# Mutating a minibinder against Enhancer of rudimentary homolog

The target is Enhancer of rudimentary homolog.

Target sequence: MANHNSSRHTIILLQNSPSRATRTFMDYDSIGQAMDGICGLYERKLKEINPSLRNISYDIADLYNFIDGLADLSALVYDHSISAYLPYDRQWIKQKAFHHLKRIANGGR

Starting binder sequence: NLKRSGSEEYQRLVEEAEELLIEDFKREYRALINILYDAVKRLKKLMSAVKSEEEKKEVAKLIDKIGEIYKELKSIKDEAVEKIIQ

Predicted structure:
């Protein structure tokens, strides 16, 4: 019963730069996995800037600045009650990423 | 007729042709991805503009069809690239 929301298929629409050639879809089995994917994009950027980093550390403001710097970002999340994807915007994604990181910091709760 | 040398030159030409076919397909795939991306963005705007829950539900079903088309297109792209390389 409580697990249905954590298993919802999620598609991320992303445009990394003003160039339409950087548009992509990324699909995930859950909202949590999608948030891992978005955080992973930022973490890969950090490693590219400083390849000698072995431990990545950042606060939520850094992640939000990264997300705000993307030319476009939105999500499609499957809703079982209507058997279709519903769209969510960048602000929703920032909120979900925050809750996800907070949950990980608290041991997965 | 340069048997060994001709075979090596043929292999190089085949590899160059395969590389060009892969790049052409990637360009077309990216163009199609952009079309699907635009469609989702426009449907998202439409969903925000409609007020009734029934209209929002119908727009969501259209977005769902775009998501399914994307998945099928990605599968076709993966298979096509594999065949060209083989």
């Amino acid at each position: 019963m409580a697990n249905h929301n954590s298993s919802r298929h999620t598609i991320i629409l992303l445009q990394n730069s003003p160039s339409r050639a950087t548009r992509t879809f990324m699909d995930y089995d859950s909202i949590g996995q999608a948030m891992d994917g978005i955080c992973g994009l930022y973490e890969r950027k950090l490693k590219e800037i400083n390849p000698s980093l072995r431990n990545i550390s950042y606060d939520i403001a850094d992640l939000y600045n990264f997300i705000d710097g993307l030319a476009d970002l939105s999500a499609l999340v499957y809703d079982h009650s209507i058997s279709a994807y519903l769209p969510y915007d960048r602000q929703w994604i920032k909120q979900k990423a925050f809750h996800h990181l907070k949950r990980i910091a608290n041991g997965g709760r | 007729n340069l048997k060994r040398s001709g075979s090596e030159e043929y292999q190089r030409l085949v590899e160059e042709a395969e590389e060009l076919l892969i790049e052409d397909f990637k360009r077309e795939y990216r163009a199609l991805i952009n079309i699907l991306y635009d469609a989702v963005k426009r449907l998202k705007k439409l969903m925000s503009a409609v007020k009734s829950e029934e209209e929002k539900k119908e727009v969501a079903k259209l977005i769902d069809k775009i998501g399914e088309i994307y998945k099928e297109l990605k599968s076709i792209k993966d298979e096509a690239v594999e065949k060209i390389i083989q």

All structures and binding changes described here are computational predictions, not experimental observations.

## Leu36→Gln and Lys44→Ala

With Leu36→Gln and Lys44→Ala, both in the binder's first helix, predicted affinity for the target stays about where it was. Gln36 rests against target Phe25, as the leucine does. Ala44 gives up the lysine's contact with target Pro87 and only grazes target Leu76. The binder shifts, losing some contacts and gaining others, which may even out. The starting design remains the running best.

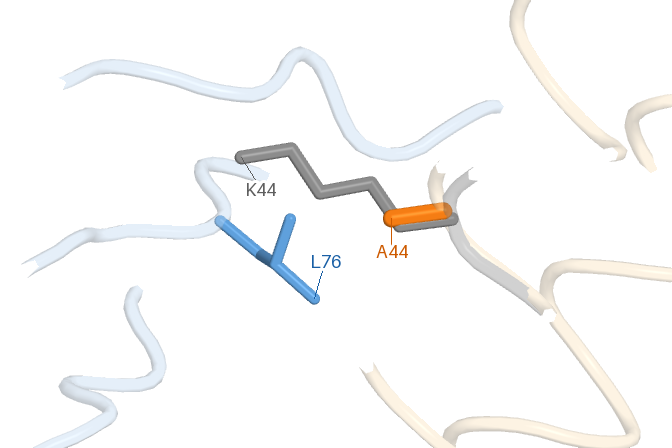
Lys44→Ala near target Leu76, with the old binder overlaid on the new pose, the old side chain gray, the new one orange and target residues blue. Only one of the repeated predictions is pictured each time, with dashes for its possible hydrogen bonds; the text goes by what most predictions agree on, which may be fewer bonds.

## Ile33→Glu and Leu36→Phe

The expectation is that Ile33→Glu with Leu36→Phe weakens binding. Both original first-helix residues lie against target Phe25, and the variant cannot be placed reliably on the target. A charge beside that aromatic ring could be costly, as could extra bulk, but this design cannot separate the two. Neither mutation is kept.

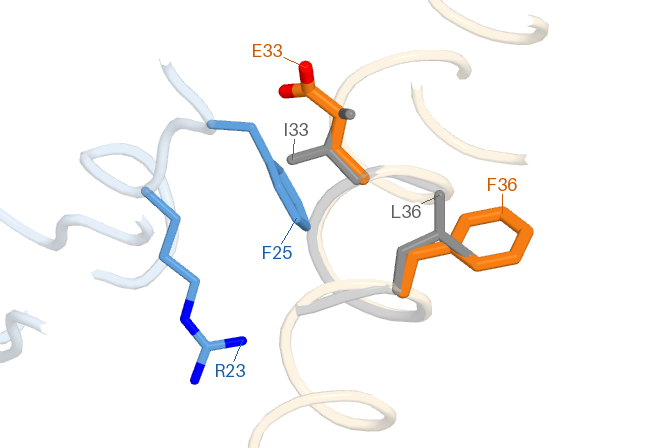
Ile33→Glu and Leu36→Phe with target Arg23 and Phe25.

## Asn34→Gln and Tyr37→Glu

The predicted outcome of Asn34→Gln and Tyr37→Glu for engagement of the target is a large loss. In the running best's first helix, Asn34 touches target Arg20, while Tyr37 nestles among target Leu13, Leu14, Arg23, Phe25 and Asp72, hydrogen-bonding to the last. The variant has no dependable pose. Removing the ring and placing an acid near target Asp72 is a plausible cause, although Gln34 may contribute. Both mutations are dropped.

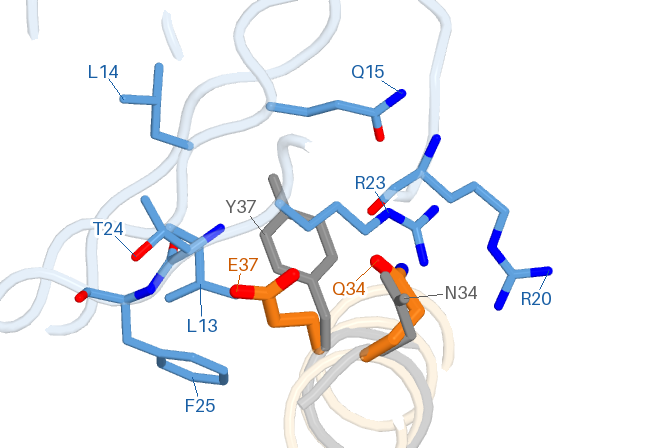
Asn34→Gln and Tyr37→Glu overlaid on the earlier pose, with target Leu13, Leu14, Arg20, Arg23 and Phe25.

## Gly67→Ile

Against the target, the Gly67→Ile variant is predicted to perform better than the running best. The glycine, in the binder's second helix, scarcely reaches target Ile11. Isoleucine meets target Ile11, Leu76 and Tyr85, apparently filling a hydrophobic gap. That seems to outweigh the loss of binder Asp64's packing against target Tyr85 and of binder Tyr70's hydrogen bond to the target's Phe25 backbone. Ile67 is carried forward.

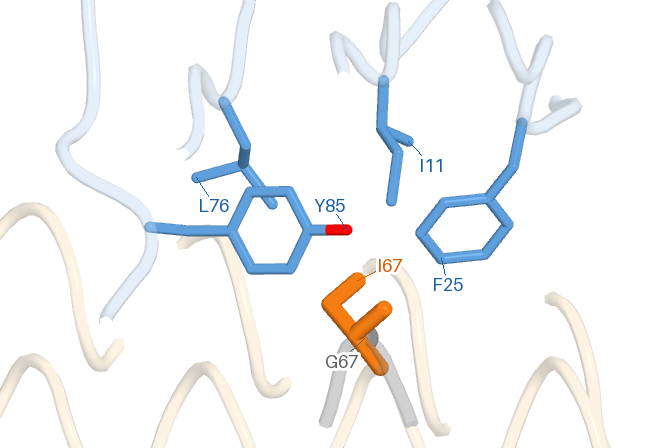
Gly67→Ile with target Ile11, Phe25, Leu76 and Tyr85.

## Lys57→Ala

Per the model, Lys57→Ala probably does not alter affinity for the target. This second-helix lysine only brushes target Ile82, and alanine makes no lasting contact, so there seems little to lose. The running best keeps Lys57.

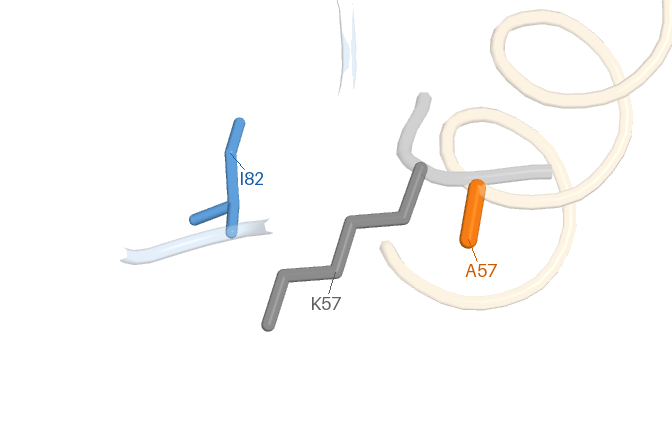
Lys57→Ala with target Ile82.

## Asp64→Thr

With Asp64→Thr, the binder's predicted affinity rises sharply. At this second-helix position, both residues touch target Ala84 and hydrogen-bond to the backbone of target Tyr85, but threonine also packs against Tyr85. It offers a methyl group alongside its hydroxyl, and is probably cheaper to shield from water than a charged aspartate. Thr64 joins Ile67 in the running best.

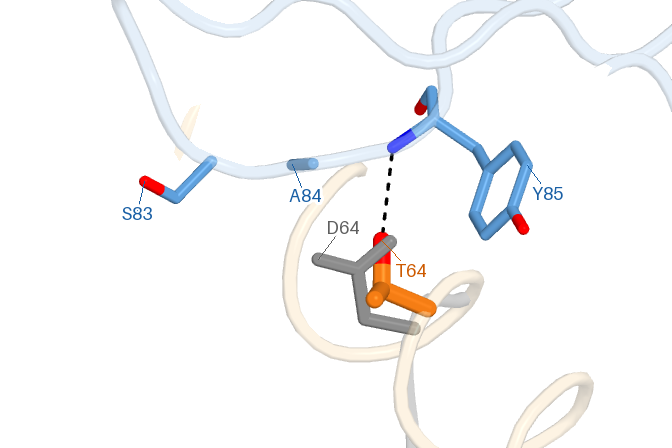
Asp64→Thr with target Ser83, Ala84 and Tyr85.

## Ile33→Gln

The expectation is that Ile33→Gln leaves binding essentially unchanged. Glutamine preserves the contact with target Phe25 and adds a hydrogen bond to the backbone of target Arg23. Meanwhile binder Lys41 loses its salt bridge to target Asp72, perhaps offsetting the gain. A neutral polar residue appears acceptable here, but Ile33 stays.

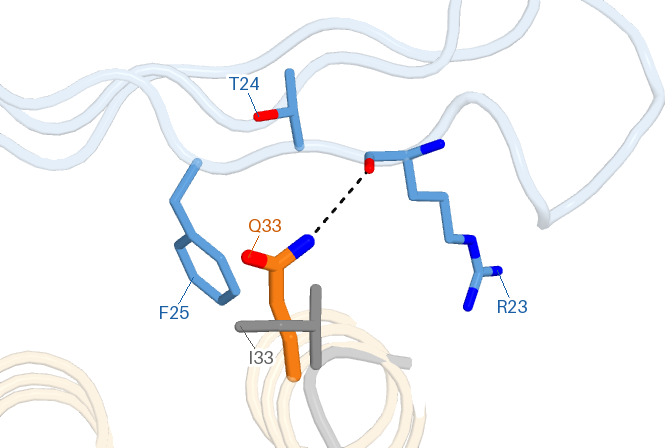
Ile33→Gln with target Arg23, Thr24 and Phe25.

## Lys61→Phe

For engagement of the target, the computed outcome of Lys61→Phe is no real change. The second-helix lysine skims target Ile82 and Ala84, whereas phenylalanine settles against Ala84. So small a partner may bury too little of the ring to matter. The mutation is set aside.

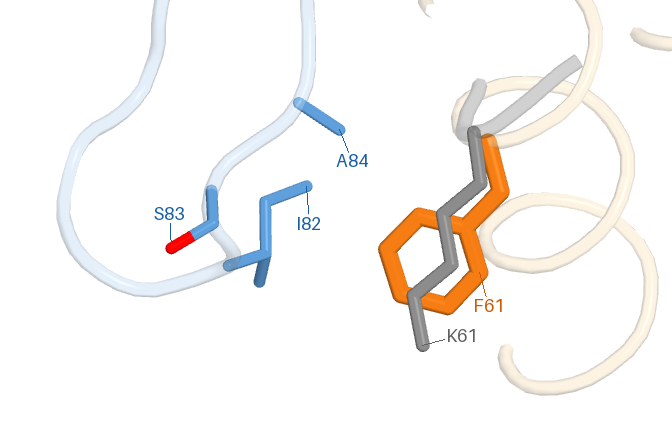
Lys61→Phe with target Ile82, Ser83 and Ala84.

## Ile63→Tyr

Against the target, the Ile63→Tyr variant is predicted to do worse than the running best. From the second helix, isoleucine contacts target Leu76, and tyrosine reaches target Pro87 as well. However, binder Thr64 loses its contact with target Ala84, and binder Lys71 its hydrogen bond to target Tyr85. The larger ring may disturb the fit along the helix, so an added contact need not be a net gain. Ile63 is retained.

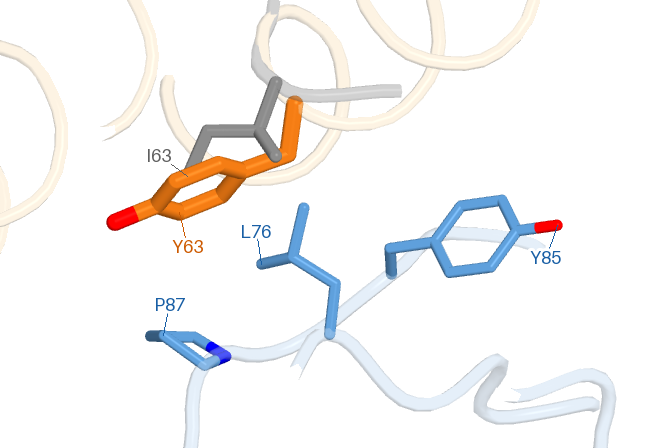
Ile63→Tyr with target Leu76, Tyr85 and Pro87.

## Tyr70→Arg

Per the model, Tyr70→Arg probably has little effect on affinity. Either side chain at this second-helix position lies against target Phe25, and arginine turns the hydrogen bond with target Asp27 into a salt bridge. Binder Lys71 also leaves target Tyr85 for target Asn5 and Ser6. These look like even trades, and the running best is unchanged.

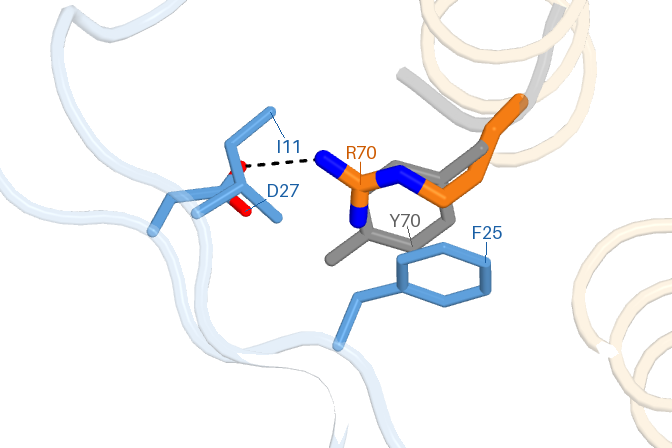
Tyr70→Arg with target Ile11, Phe25 and Asp27.

## Tyr37→Phe

With Tyr37→Phe, modelled affinity holds roughly steady. Removing the hydroxyl eliminates hydrogen bonds to target Asp72 and the target's Leu14 backbone, yet the ring still sits among target Leu13, Leu14, Arg23, Phe25 and Asp72. Together with the earlier Glu37 design, this suggests that the ring supplies most of this position's value. Tyr37 stays.

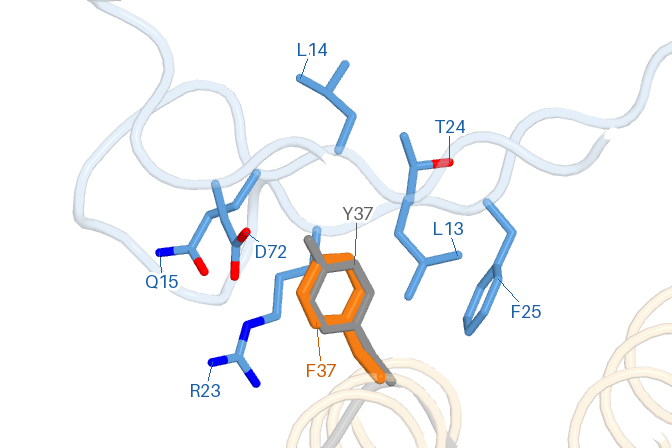
Tyr37→Phe with target Leu13, Leu14, Arg23, Phe25 and Asp72.

## Lys71→Arg

Lys71→Arg is expected to leave binding much as it is. This second-helix position keeps its hydrogen bond to target Tyr85. Arginine additionally touches target Ser7 and Arg8 and hydrogen-bonds to the latter's backbone. Why the extra contacts bring no benefit is unclear, and the mutation is not adopted.

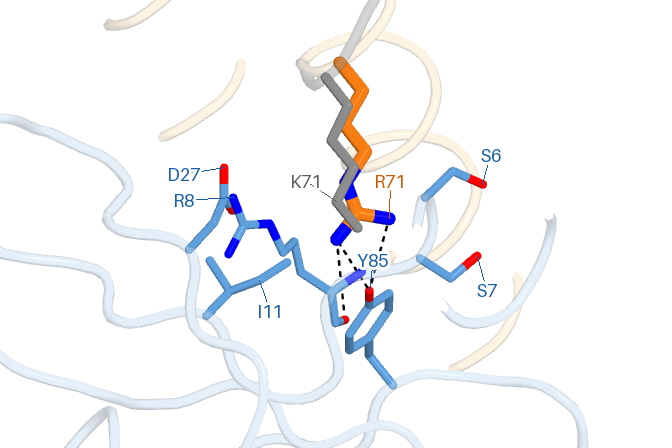
Lys71→Arg with target Ser7, Arg8 and Tyr85.

## Leu36→Trp and Tyr70→Val

The predicted outcome of Leu36→Trp and Tyr70→Val is no appreciable change in engagement. Despite its size, Trp36 makes less contact with target Phe25 than leucine does. Val70 still touches that ring but loses target Asp27, which forms a salt bridge with binder Lys71 instead. This and other rearrangements may compensate. Neither mutation is carried forward.

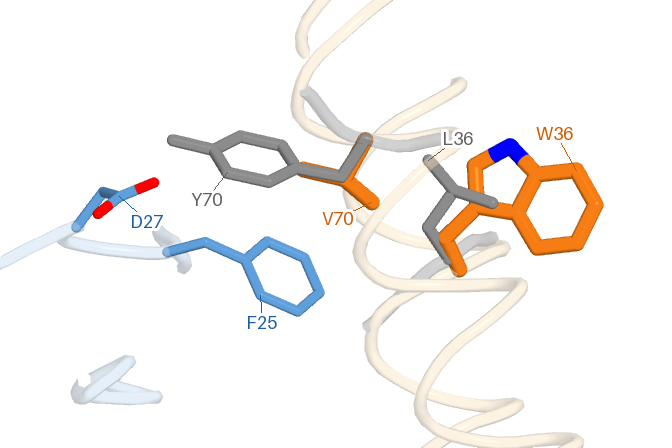
Leu36→Trp and Tyr70→Val with target Phe25 and Asp27.

## Lys41→Asn

Against the target, the Lys41→Asn variant is predicted to perform on par with the running best. The first-helix lysine forms a salt bridge with target Asp72 but also sits near the target's positively charged Arg23. Asparagine makes only glancing contact with target Leu13 and Asp72. Attraction and repulsion disappear together and may cancel. Lys41 remains.

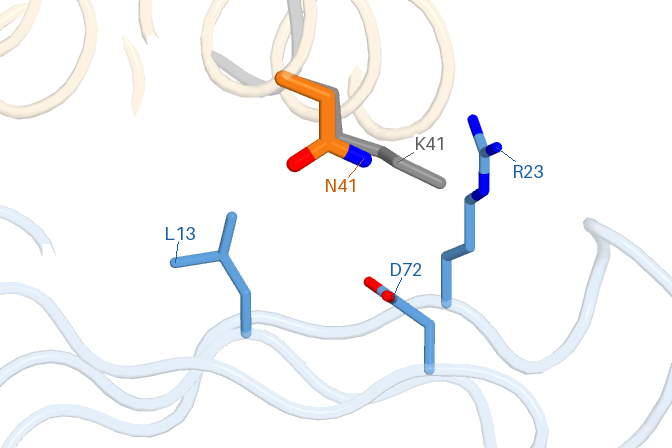
Lys41→Asn with target Leu13, Arg23 and Asp72.

## Lys44→Glu and Met47→Phe

Per the model, Lys44→Glu with Met47→Phe, both in the first helix, probably boosts affinity for the target. Glu44 preserves the lysine's hydrogen bond to target Ser74 and its contact with target Pro87. Phe47 covers target Leu86 and Pro87, where methionine meets only Pro87. Elsewhere, binder Ile63 regains contact with target Pro87, and binder Lys41 hydrogen-bonds to target Ser74 and is no longer close to target Arg23.

Broader hydrophobic packing, reduced repulsion or both could explain the gain, and neither mutation can be credited alone. Both enter the running best.

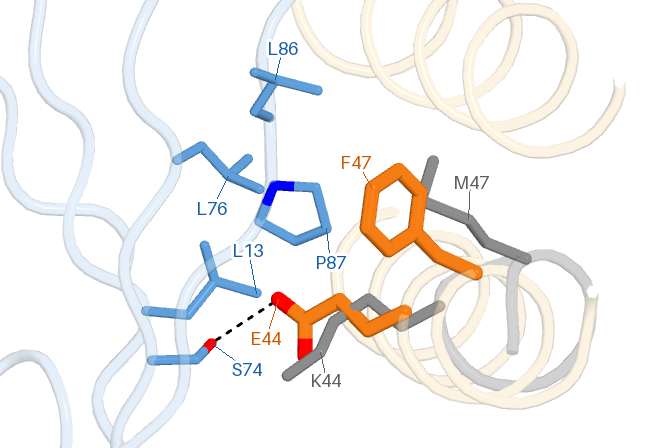
Lys44→Glu and Met47→Phe with target Ser74, Leu86 and Pro87.

## Asp38→Trp

With Asp38→Trp, predicted affinity stays about level. The first-helix aspartate forms salt bridges with target Arg20 and Arg23, while tryptophan merely grazes Arg23. The contacts do not explain this tolerance, though salt bridges often add little when water competes for the charges. Asp38 is kept.

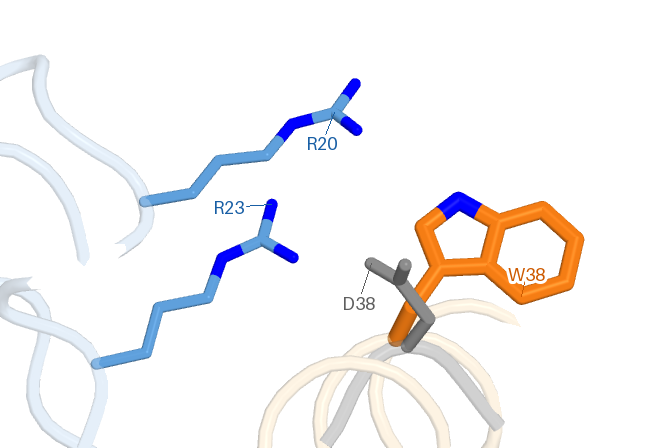
Asp38→Trp with target Arg20 and Arg23.

## The resulting design

The best design overall carries Lys44→Glu, Met47→Phe, Asp64→Thr and Gly67→Ile. It is predicted to bind far better than the start, and its interface is modelled with confidence.

Final binder sequence: NLKRSGSEEYQRLVEEAEELLIEDFKREYRALINILYDAVKRLEKLFSAVKSEEEKKEVAKLITKIIEIYKELKSIKDEAVEKIIQ

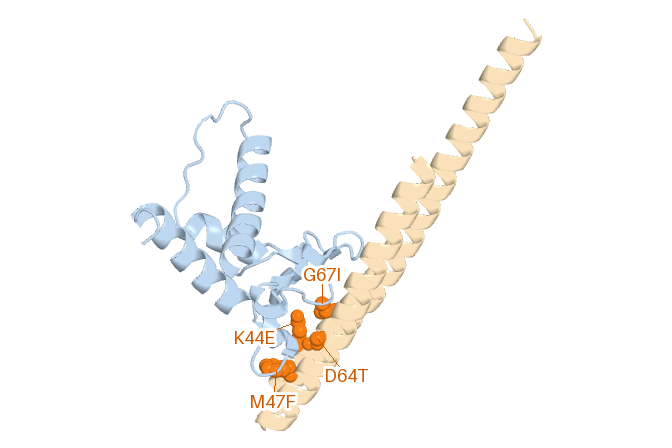
The whole final complex, with the target pale blue, the binder pale orange and the side chains that differ from the start as orange spheres.

## What this target wants from a binder

The predictions favor two helices that cover the hydrophobic surface of the target's strands. On the binder's first helix, they favor an aromatic ring at position 37, tyrosine or phenylalanine, against target Leu13, Leu14 and Phe25. They also favor Glu44 and Phe47 as a pair, facing target Ser74, Leu86 and Pro87.

On the second helix, they favor compact, branched side chains: Ile67 against target Ile11, Phe25, Leu76 and Tyr85, Ile63 against target Leu76 and Pro87, and the neutral Thr64, which combines packing with a hydrogen bond to the backbone of target Tyr85.

Binder positions 38, 41, 57, 61, 70 and 71 tolerate the substitutions tried, and an individual salt bridge or extra hydrogen bond seems to matter little there. The predictions argue against leaving glycine at 67, keeping aspartate at 64 or enlarging 63 to tyrosine. They also suggest avoiding glutamate at binder positions 33 and 37, beside target Phe25, although each is tested only alongside another mutation.